The target is a cupin domain.

Target sequence: MTILVEWPPGHPGLPPHRHSGPSFGYVMEGALRFELEREPERVVEAGGTFWEPGGDVIHHQDGNALSDAPTRFVVTMVCAPGQPMLTVVDEEELKERAHLRAPRPSEG

Starting minibinder sequence: SKPRIRLIGNPRAVLKYGLAGRQLISLVLAYDPEVKTEEDARRYLMREFGFTREQADEVIRKAREDGYLKNGRFTTNPQ

Co-folded model of the target and the binder:
């Protein structure tokens, strides 16, 4: 299943979440903040792609990297029938797994 | 502008995807600035997904059962 997502300038994206299966993305416009558990955050600019394996990996960041323009991207999500596409991770689990996040050199 | 999530492709086929399809619909509705009430959701589903009124009513009923519709508002977090 494929969605088109549009985040206004500075929008933080979805809360931290999991996908039951792999997802594949393409950034159409703007710049996307992209962070998976165990991997450093990166910025995916327009024309760039990203993917995530799903399973127990937390998707921490999918917000708009731009403060002055929208970001638009498409995501194709693959999951088995009867499974959820996306599950939000609660604060308690985020605290328990915080040590699995990569160092964040751009802490502000 | 406001945050927005839209389904791409054949939106009527989403009903065949079970829980994944129902969750996707709830995600779309939760992030649409024009959907603030159940009636807004019904109109959106009929217009944008091409559902009959009966199909839209069934989607709303199942969203309530799944925990994605609380206090007249759609959410991606059923907690």
């Amino acid at each position: 299943m494929t969605i088109l997502v549009e985040w206004p300038p500075g929008h933080p994206g979805l809360p931290p979440h999991r996908h039951s299966g792999p997802s594949f993305g393409y950034v159409m416009e703007g710049a996307l903040r992209f962070e998976l558990e165990r991997e450093p955050e990166r910025v995916v600019e327009a024309g760039g792609t990203f993917w995530e394996p799903g399973g127990d990996v937390i998707h921490h960041q999918d917000g708009n990297a731009l403060s002055d323009a929208p970001t638009r991207f498409v995501v194709t999500m693959v999951c088995a029938p009867g499974q959820p596409m996306l599950t939000v991770v609660d604060e308690e689990e985020l605290k328990e797994r915080a040590h699995l996040r990569a160092p964040r050199p751009s802490e502000g | 502008s406001k945050p927005r999530i839209r389904l791409i492709g054949n939106p009527r086929a989403v009903l065949k995807y079970g829980l994944a399809g129902r969750q996707l619909i709830s995600l779309v509705l939760a992030y649409d600035p024009e959907v603030k009430t159940e009636e807004d959701a019904r109109r959106y589903l009929m217009r944008e997904f091409g559902f009959t009124r009966e199909q839209a009513d069934e989607v709303i009923r199942k969203a309530r059962e799944d925990g994605y519709l609380k206090n007249g508002r759609f959410t991606t977090n059923p907690q």

All structures and binding effects described here were predicted by computation, and none was measured.

## Step 1: L7M+L19P+S26A

L7M+L19P+S26A was predicted to improve binding and became the current lead. In the binder's second helix, Leu19 had rested on target Gln83 and Pro84, whereas Pro19 met target Gly82. Binder Met7 only grazed the target's first strand, and position 26 stayed out of contact. A compact proline may suit the target's loop, but no mutation was tested alone.

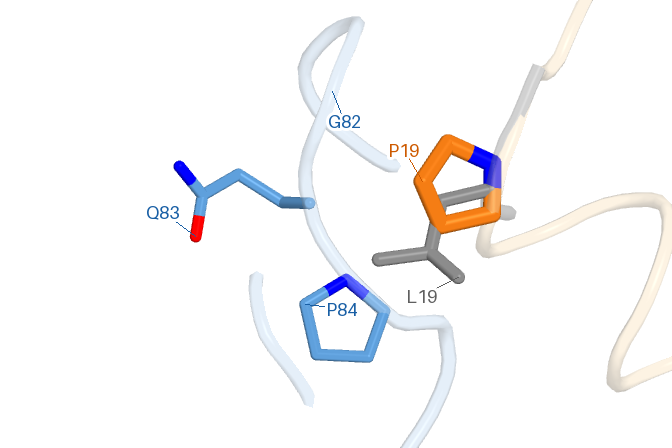
L19P beside target Gly82, Gln83 and Pro84, with the old side chain gray, the new one orange and target residues blue. Throughout, dashed lines are the polar contacts of just the one model drawn; the description keeps to bonds found in a majority of the models.

## Step 2: K2R+R4S

Predicted affinity was much lower with K2R+R4S, and the lead stood. Binder position 2 still brushed target Glu6 and Pro8, and Ser4 kept the binder strand's backbone hydrogen bond with target Glu6. The contacts did not explain the loss. Serine may have weakened the strand or removed a useful positive charge near that glutamate.

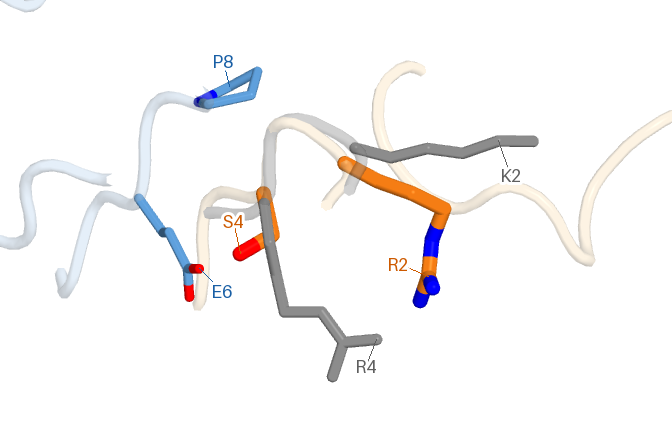
R4S and K2R with target Glu6 and Pro8.

## Step 3: M7A+P78K

M7A+P78K gave a predicted loss and was dropped. In the binder's strand, Ala7 gave up methionine's light contact with target Met1, while loop position 78 made no lasting contact either way. The shorter side chain or a loop loosened by losing proline could have been responsible.

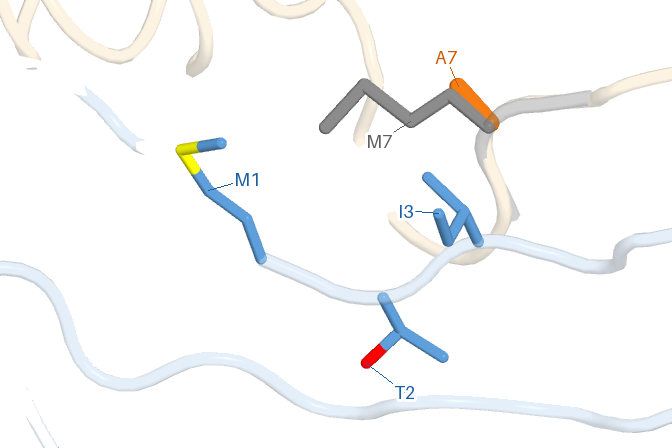
M7A with target Met1, Thr2 and Ile3.

## Step 4: P3L+Y17F

P3L+Y17F was predicted to impair binding severely and was not kept. Binder Leu3 met target Trp7, Pro8 and His11, as proline had, and Phe17 in the first helix stayed against target Met1. Binder Ile5, however, lost contact with target Ile3. Proline's rigidity may have helped position the adjoining strand, though the missing tyrosine hydroxyl could also have mattered.

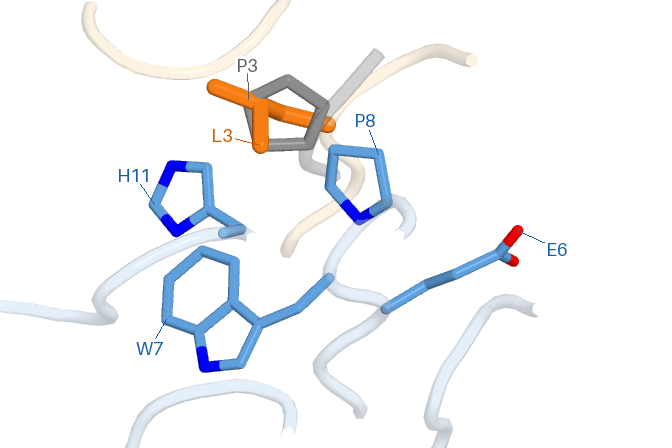
P3L with target Glu6, Trp7, Pro8 and His11.

## Step 5: T75S+N77T

T75S+N77T brought a predicted gain and was carried forward. Both positions lay in the binder's C-terminal loop, where residue 75 remained clear of the target and Thr77 only skimmed target Val88, as asparagine had. Binder Ala20 lost its packing against target Pro84. Nothing in these contacts accounted for the gain.

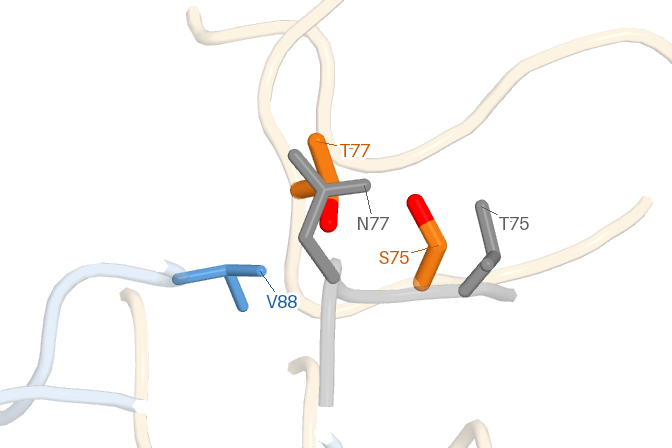
N77T and T75S with target Val88.

## Step 6: Y17F+Q23N+Y31E

Y17F+Q23N+Y31E produced a large predicted loss, leaving the lead unchanged. Binder Phe17 still met target Met1, and Asn23 kept the hydrogen bonds to the backbone of target Met85 and Leu86, but binder Ala20 lost its backbone bond with target Gln83. Further along the second helix, Glu31 retained target Leu14 but lost Trp7. A carboxylate probably suited that nonpolar patch less well than an aromatic ring, and the shorter Asn23 may have shifted the helix.

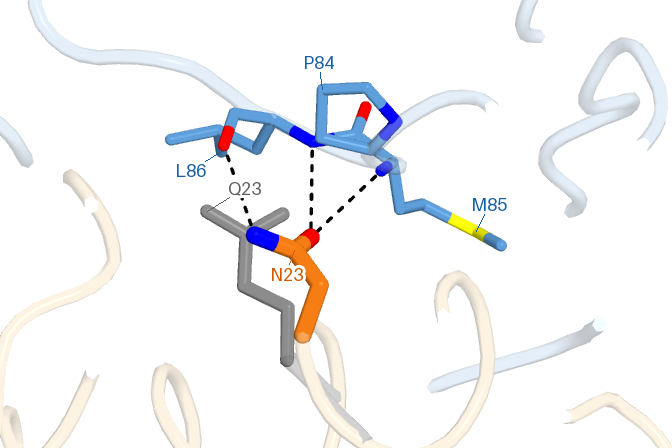
Q23N with target Pro84, Met85 and Leu86.

## Step 7: I8L+Q23H

With I8L+Q23H, predicted affinity fell sharply, and the pair was discarded. Just past the binder's strand, Leu8 extended its packing from target Thr2 to Ile3, Leu4 and Val74. Binder His23 kept a hydrogen bond to the backbone of target Met85 but lost the one to Leu86, and binder Ala20 came away from Met85. Histidine's ring perhaps could not match the reach of glutamine's flexible amide, and the broader packing at position 8 did not rescue the design.

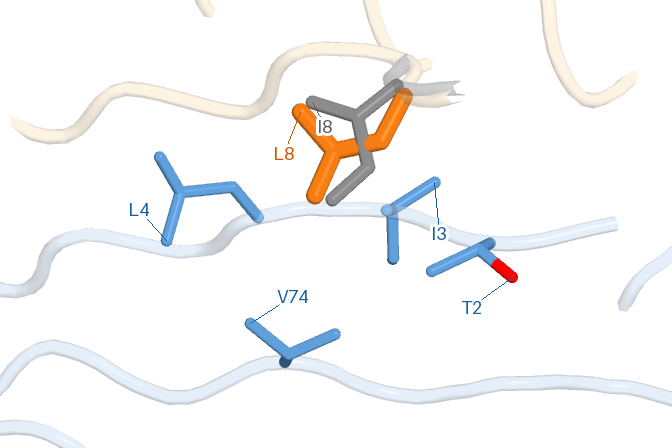
I8L with target Thr2, Ile3, Leu4 and Val74.

## Step 8: R4A+I8H+L24A

R4A+I8H+L24A was predicted to impair binding greatly and was set aside. Binder Ala4 and His8 preserved their backbone bonds with target Glu6 and Thr2. In the second helix, Leu24 had bridged target Met1, Ile3 and Met85, whereas Ala24 reached only Met1. A gap in this hydrophobic cluster was a plausible cause, although the other mutations may have contributed.

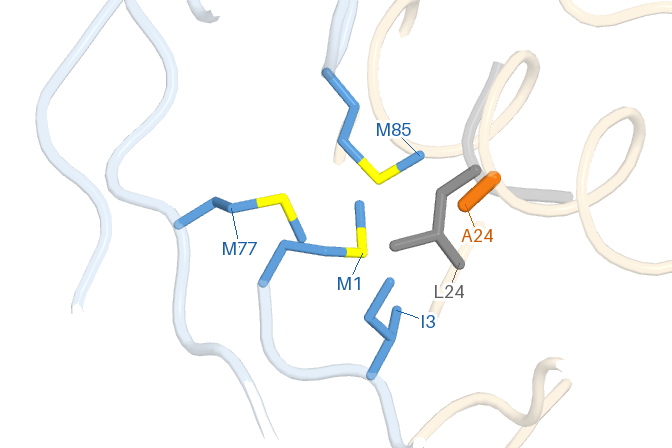
L24A with target Met1, Ile3, Met77 and Met85.

## Step 9: I5V+I8E

A large predicted loss followed I5V+I8E, so the lead stayed. Binder Ile5 had lain across target Ile3, Val5 and Trp7, and binder Ile8 against target Thr2. The variant could not be placed reliably, leaving its contacts unknown. Valine may have underfilled the nonpolar strand face, while glutamate put a charge where a hydrophobic side chain had been.

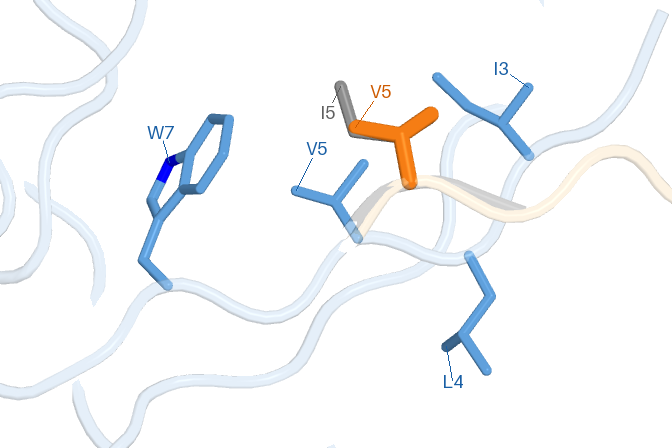
I5V with target Ile3, Leu4, Val5 and Trp7.

## Step 10: S1T+Q23V

Predicted affinity was far lower for S1T+Q23V, which was not retained. No dependable bound arrangement emerged. In the lead, binder Ser1 only grazed target Pro8 and Pro9, whereas Gln23 bonded to the backbone of target Met85 and Leu86. Valine's side chain cannot form hydrogen bonds, making Q23V the likelier cause.

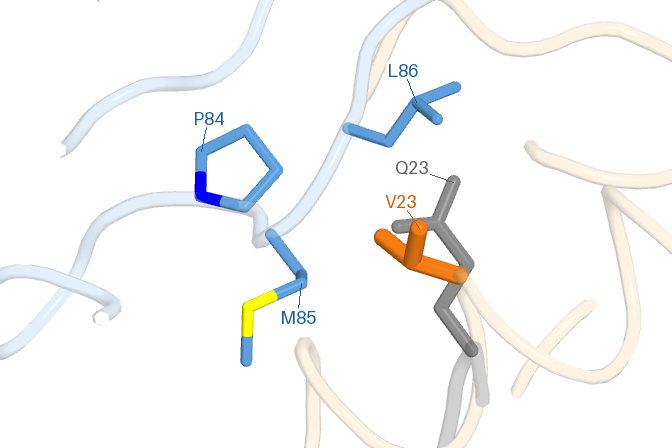
Q23V with target Pro84, Met85 and Leu86.

## Step 11: P3A+A13E+A20S

P3A+A13E+A20S gave a steep predicted loss and was dropped. Binder Ala3 lost proline's contact with target Pro8, and position 13 stayed off the interface. Binder Ala20 had nestled against target Cys79 and Met85; Ser20 hydrogen-bonded to the backbone of target Gln83 but lacked that packing. Binder Gln23 and Leu24 also stopped packing against Met85. A hydroxyl may have been unwelcome in this close, nonpolar spot, though its effect was not isolated.

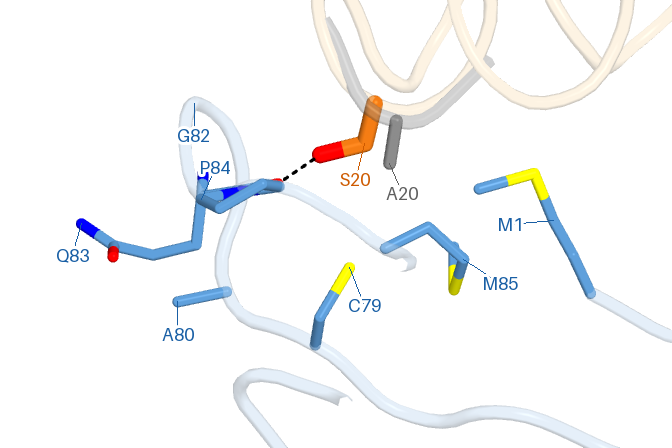
A20S with nearby target residues including Cys79, Gln83 and Met85.

## Step 12: I8S+P19L

I8S+P19L was predicted to impair binding heavily, and the lead was unchanged. The variant's position on the target was too uncertain to show what replaced the contacts of binder Ile8 with target Thr2 and binder Pro19 with target Gly82. Since Leu19 merely restored the starting residue, suspicion fell more on the small, polar Ser8.

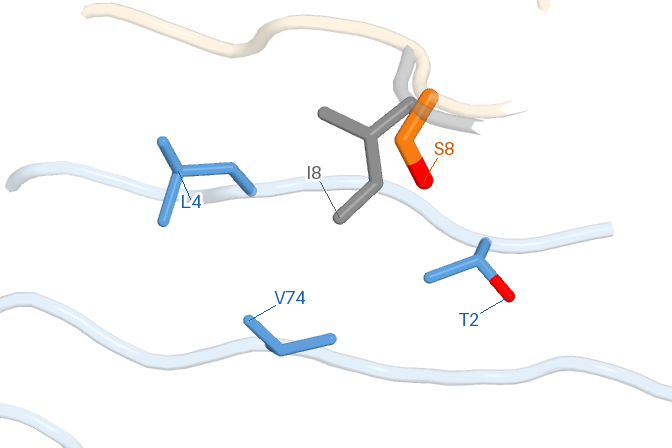
I8S with target Thr2, Leu4 and Val74.

## Step 13: R12K+T76F

Predicted affinity was higher with R12K+T76F, which became the current lead. In the binder's C-terminal loop, Thr76 had made no lasting contact, but Phe76 lay against target Leu14, Pro15, Leu86 and Val88. Binder position 12 remained away from the target. Covering this hydrophobic patch with an aromatic ring was the likeliest source of the gain, although T76F was not tested alone.

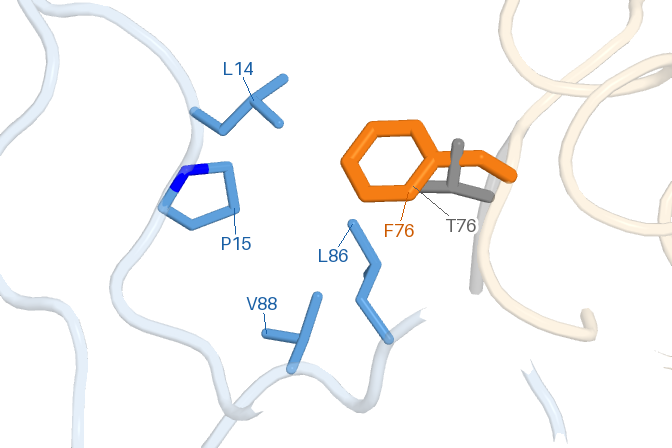
T76F with target Leu14, Pro15, Leu86 and Val88.

## Step 14: P3M+R6W

P3M+R6W led to a large predicted loss and was discarded. Binder Met3 kept target Trp7 but traded Pro8 and His11 for Leu14. Binder Trp6 preserved the backbone bond with target Leu4, added packing against Leu4 and Glu6, and removed a positive charge near target Arg72. Meanwhile, binder Ile5 lost target Trp7, and binder Gln23 and Leu27 no longer packed against target Met85. These disturbances may have outweighed any relief of charge repulsion.

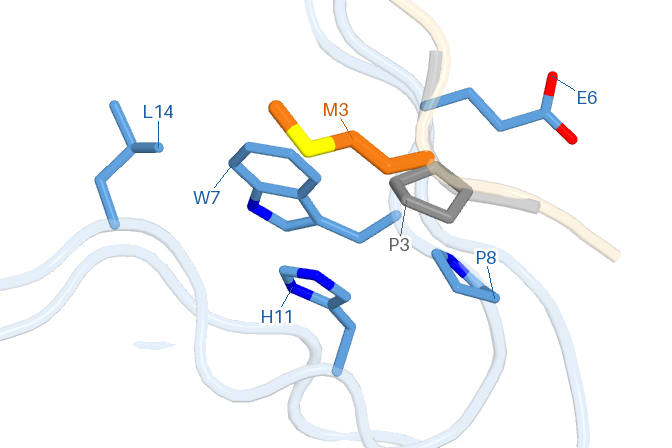
P3M with target Glu6, Trp7, Pro8, His11 and Leu14.

## Step 15: P3Q+R4M+P19N

For P3Q+R4M+P19N, predicted affinity was much lower, and the lead held. Binder Gln3 made no steady contact, although Met4 now reached target Trp7 and Pro8. Binder Asn19 left target Gly82 and only brushed Gln83 and Pro84, while binder Ala20 and Gln23 lost packing against target Met85. Replacing both prolines with flexible polar residues may have loosened the strand and the helix together.

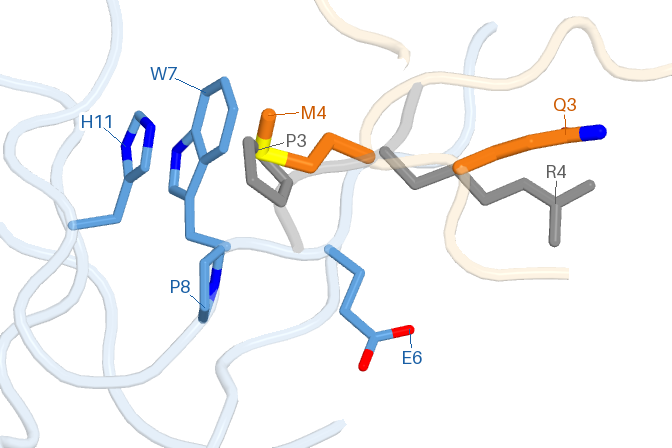
R4M and P3Q with target Glu6, Trp7, Pro8 and His11.

## Step 16: I5N+Q23K

I5N+Q23K was predicted to impair binding severely and was not kept. The modelled complex was unreliable, so any explanation rested on the lead's contacts. Binder Asn5 would present a polar amide to target Ile3, Val5 and Trp7, and Lys23 would lack the amide that had bonded to the target backbone. Either could have been costly.

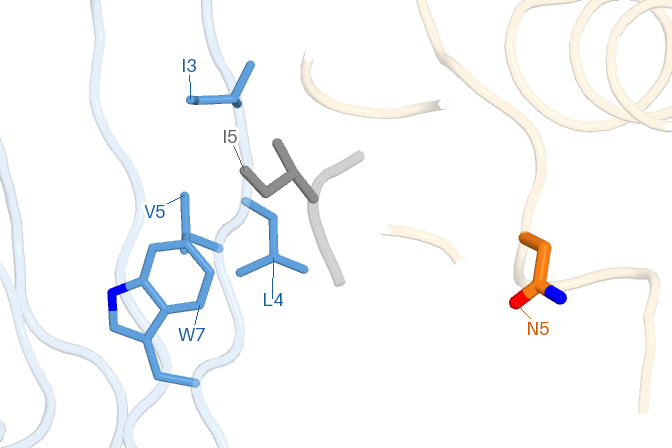
I5N, with the variant laid onto the earlier design's pose, beside target Ile3, Leu4, Val5 and Trp7.

## Step 17: K2L+R6L+Y17V

K2L+R6L+Y17V gave a predicted loss and was dropped. Binder Leu2 remained peripheral, while Leu6 kept the backbone bond with target Leu4, packed against it and removed the charge near target Arg72. Binder Val17 still touched target Met1, but binder Met7 no longer packed there. Poorer enclosure of Met1 may have contributed; as in step 14, replacing Arg6 did not yield a better combination.

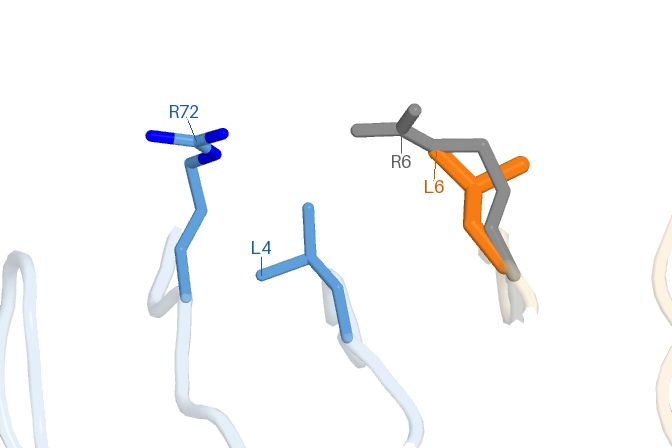
R6L with target Leu4 and Arg72.

## The final design

The best design was the lead from step 13, carrying L7M+R12K+L19P+S26A+T75S+T76F+N77T. Its predicted affinity was much higher than that of the start, and its interface was modelled with confidence.

Final sequence: SKPRIRMIGNPKAVLKYGPAGRQLIALVLAYDPEVKTEEDARRYLMREFGFTREQADEVIRKAREDGYLKNGRFSFTPQ

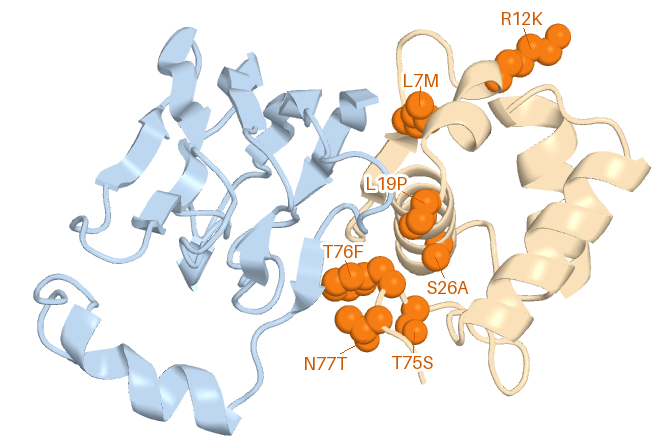
The final complex, with the target pale blue, the binder pale orange and side chains that differ from the start as orange spheres.

## What the predictions favored

Every step combined mutations, so preferences at single positions remained inferences. The predictions favored a binder strand paired with the target's first strand, through backbone bonds from binder positions 4, 6 and 8 to target Glu6, Leu4 and Thr2. Those bonds survived in several poorer designs, so side chains mattered too: rigid Pro3 against target Trp7, Pro8 and His11, and hydrophobic, branched isoleucines at binder positions 5 and 8.

In the binder's second helix, they favored small, nonpolar Ala20 beside Pro19, the Gln23 amide reaching the backbone of target Met85 and Leu86, bulky Leu24 among target Met1, Ile3 and Met85, and aromatic Tyr31 against target Trp7 and Leu14. Binder Met7 and Tyr17 covered target Met1, and binder Phe76 extended the interface over target Leu14, Pro15, Leu86 and Val88.

The predictions argued against replacing binder Pro3 or Gln23, shrinking Ile5, Ile8 or Leu24, and adding polarity or charge at positions 5, 8, 20 and 31. Extra packing or removal of a like charge was not enough in designs that also lost established contacts.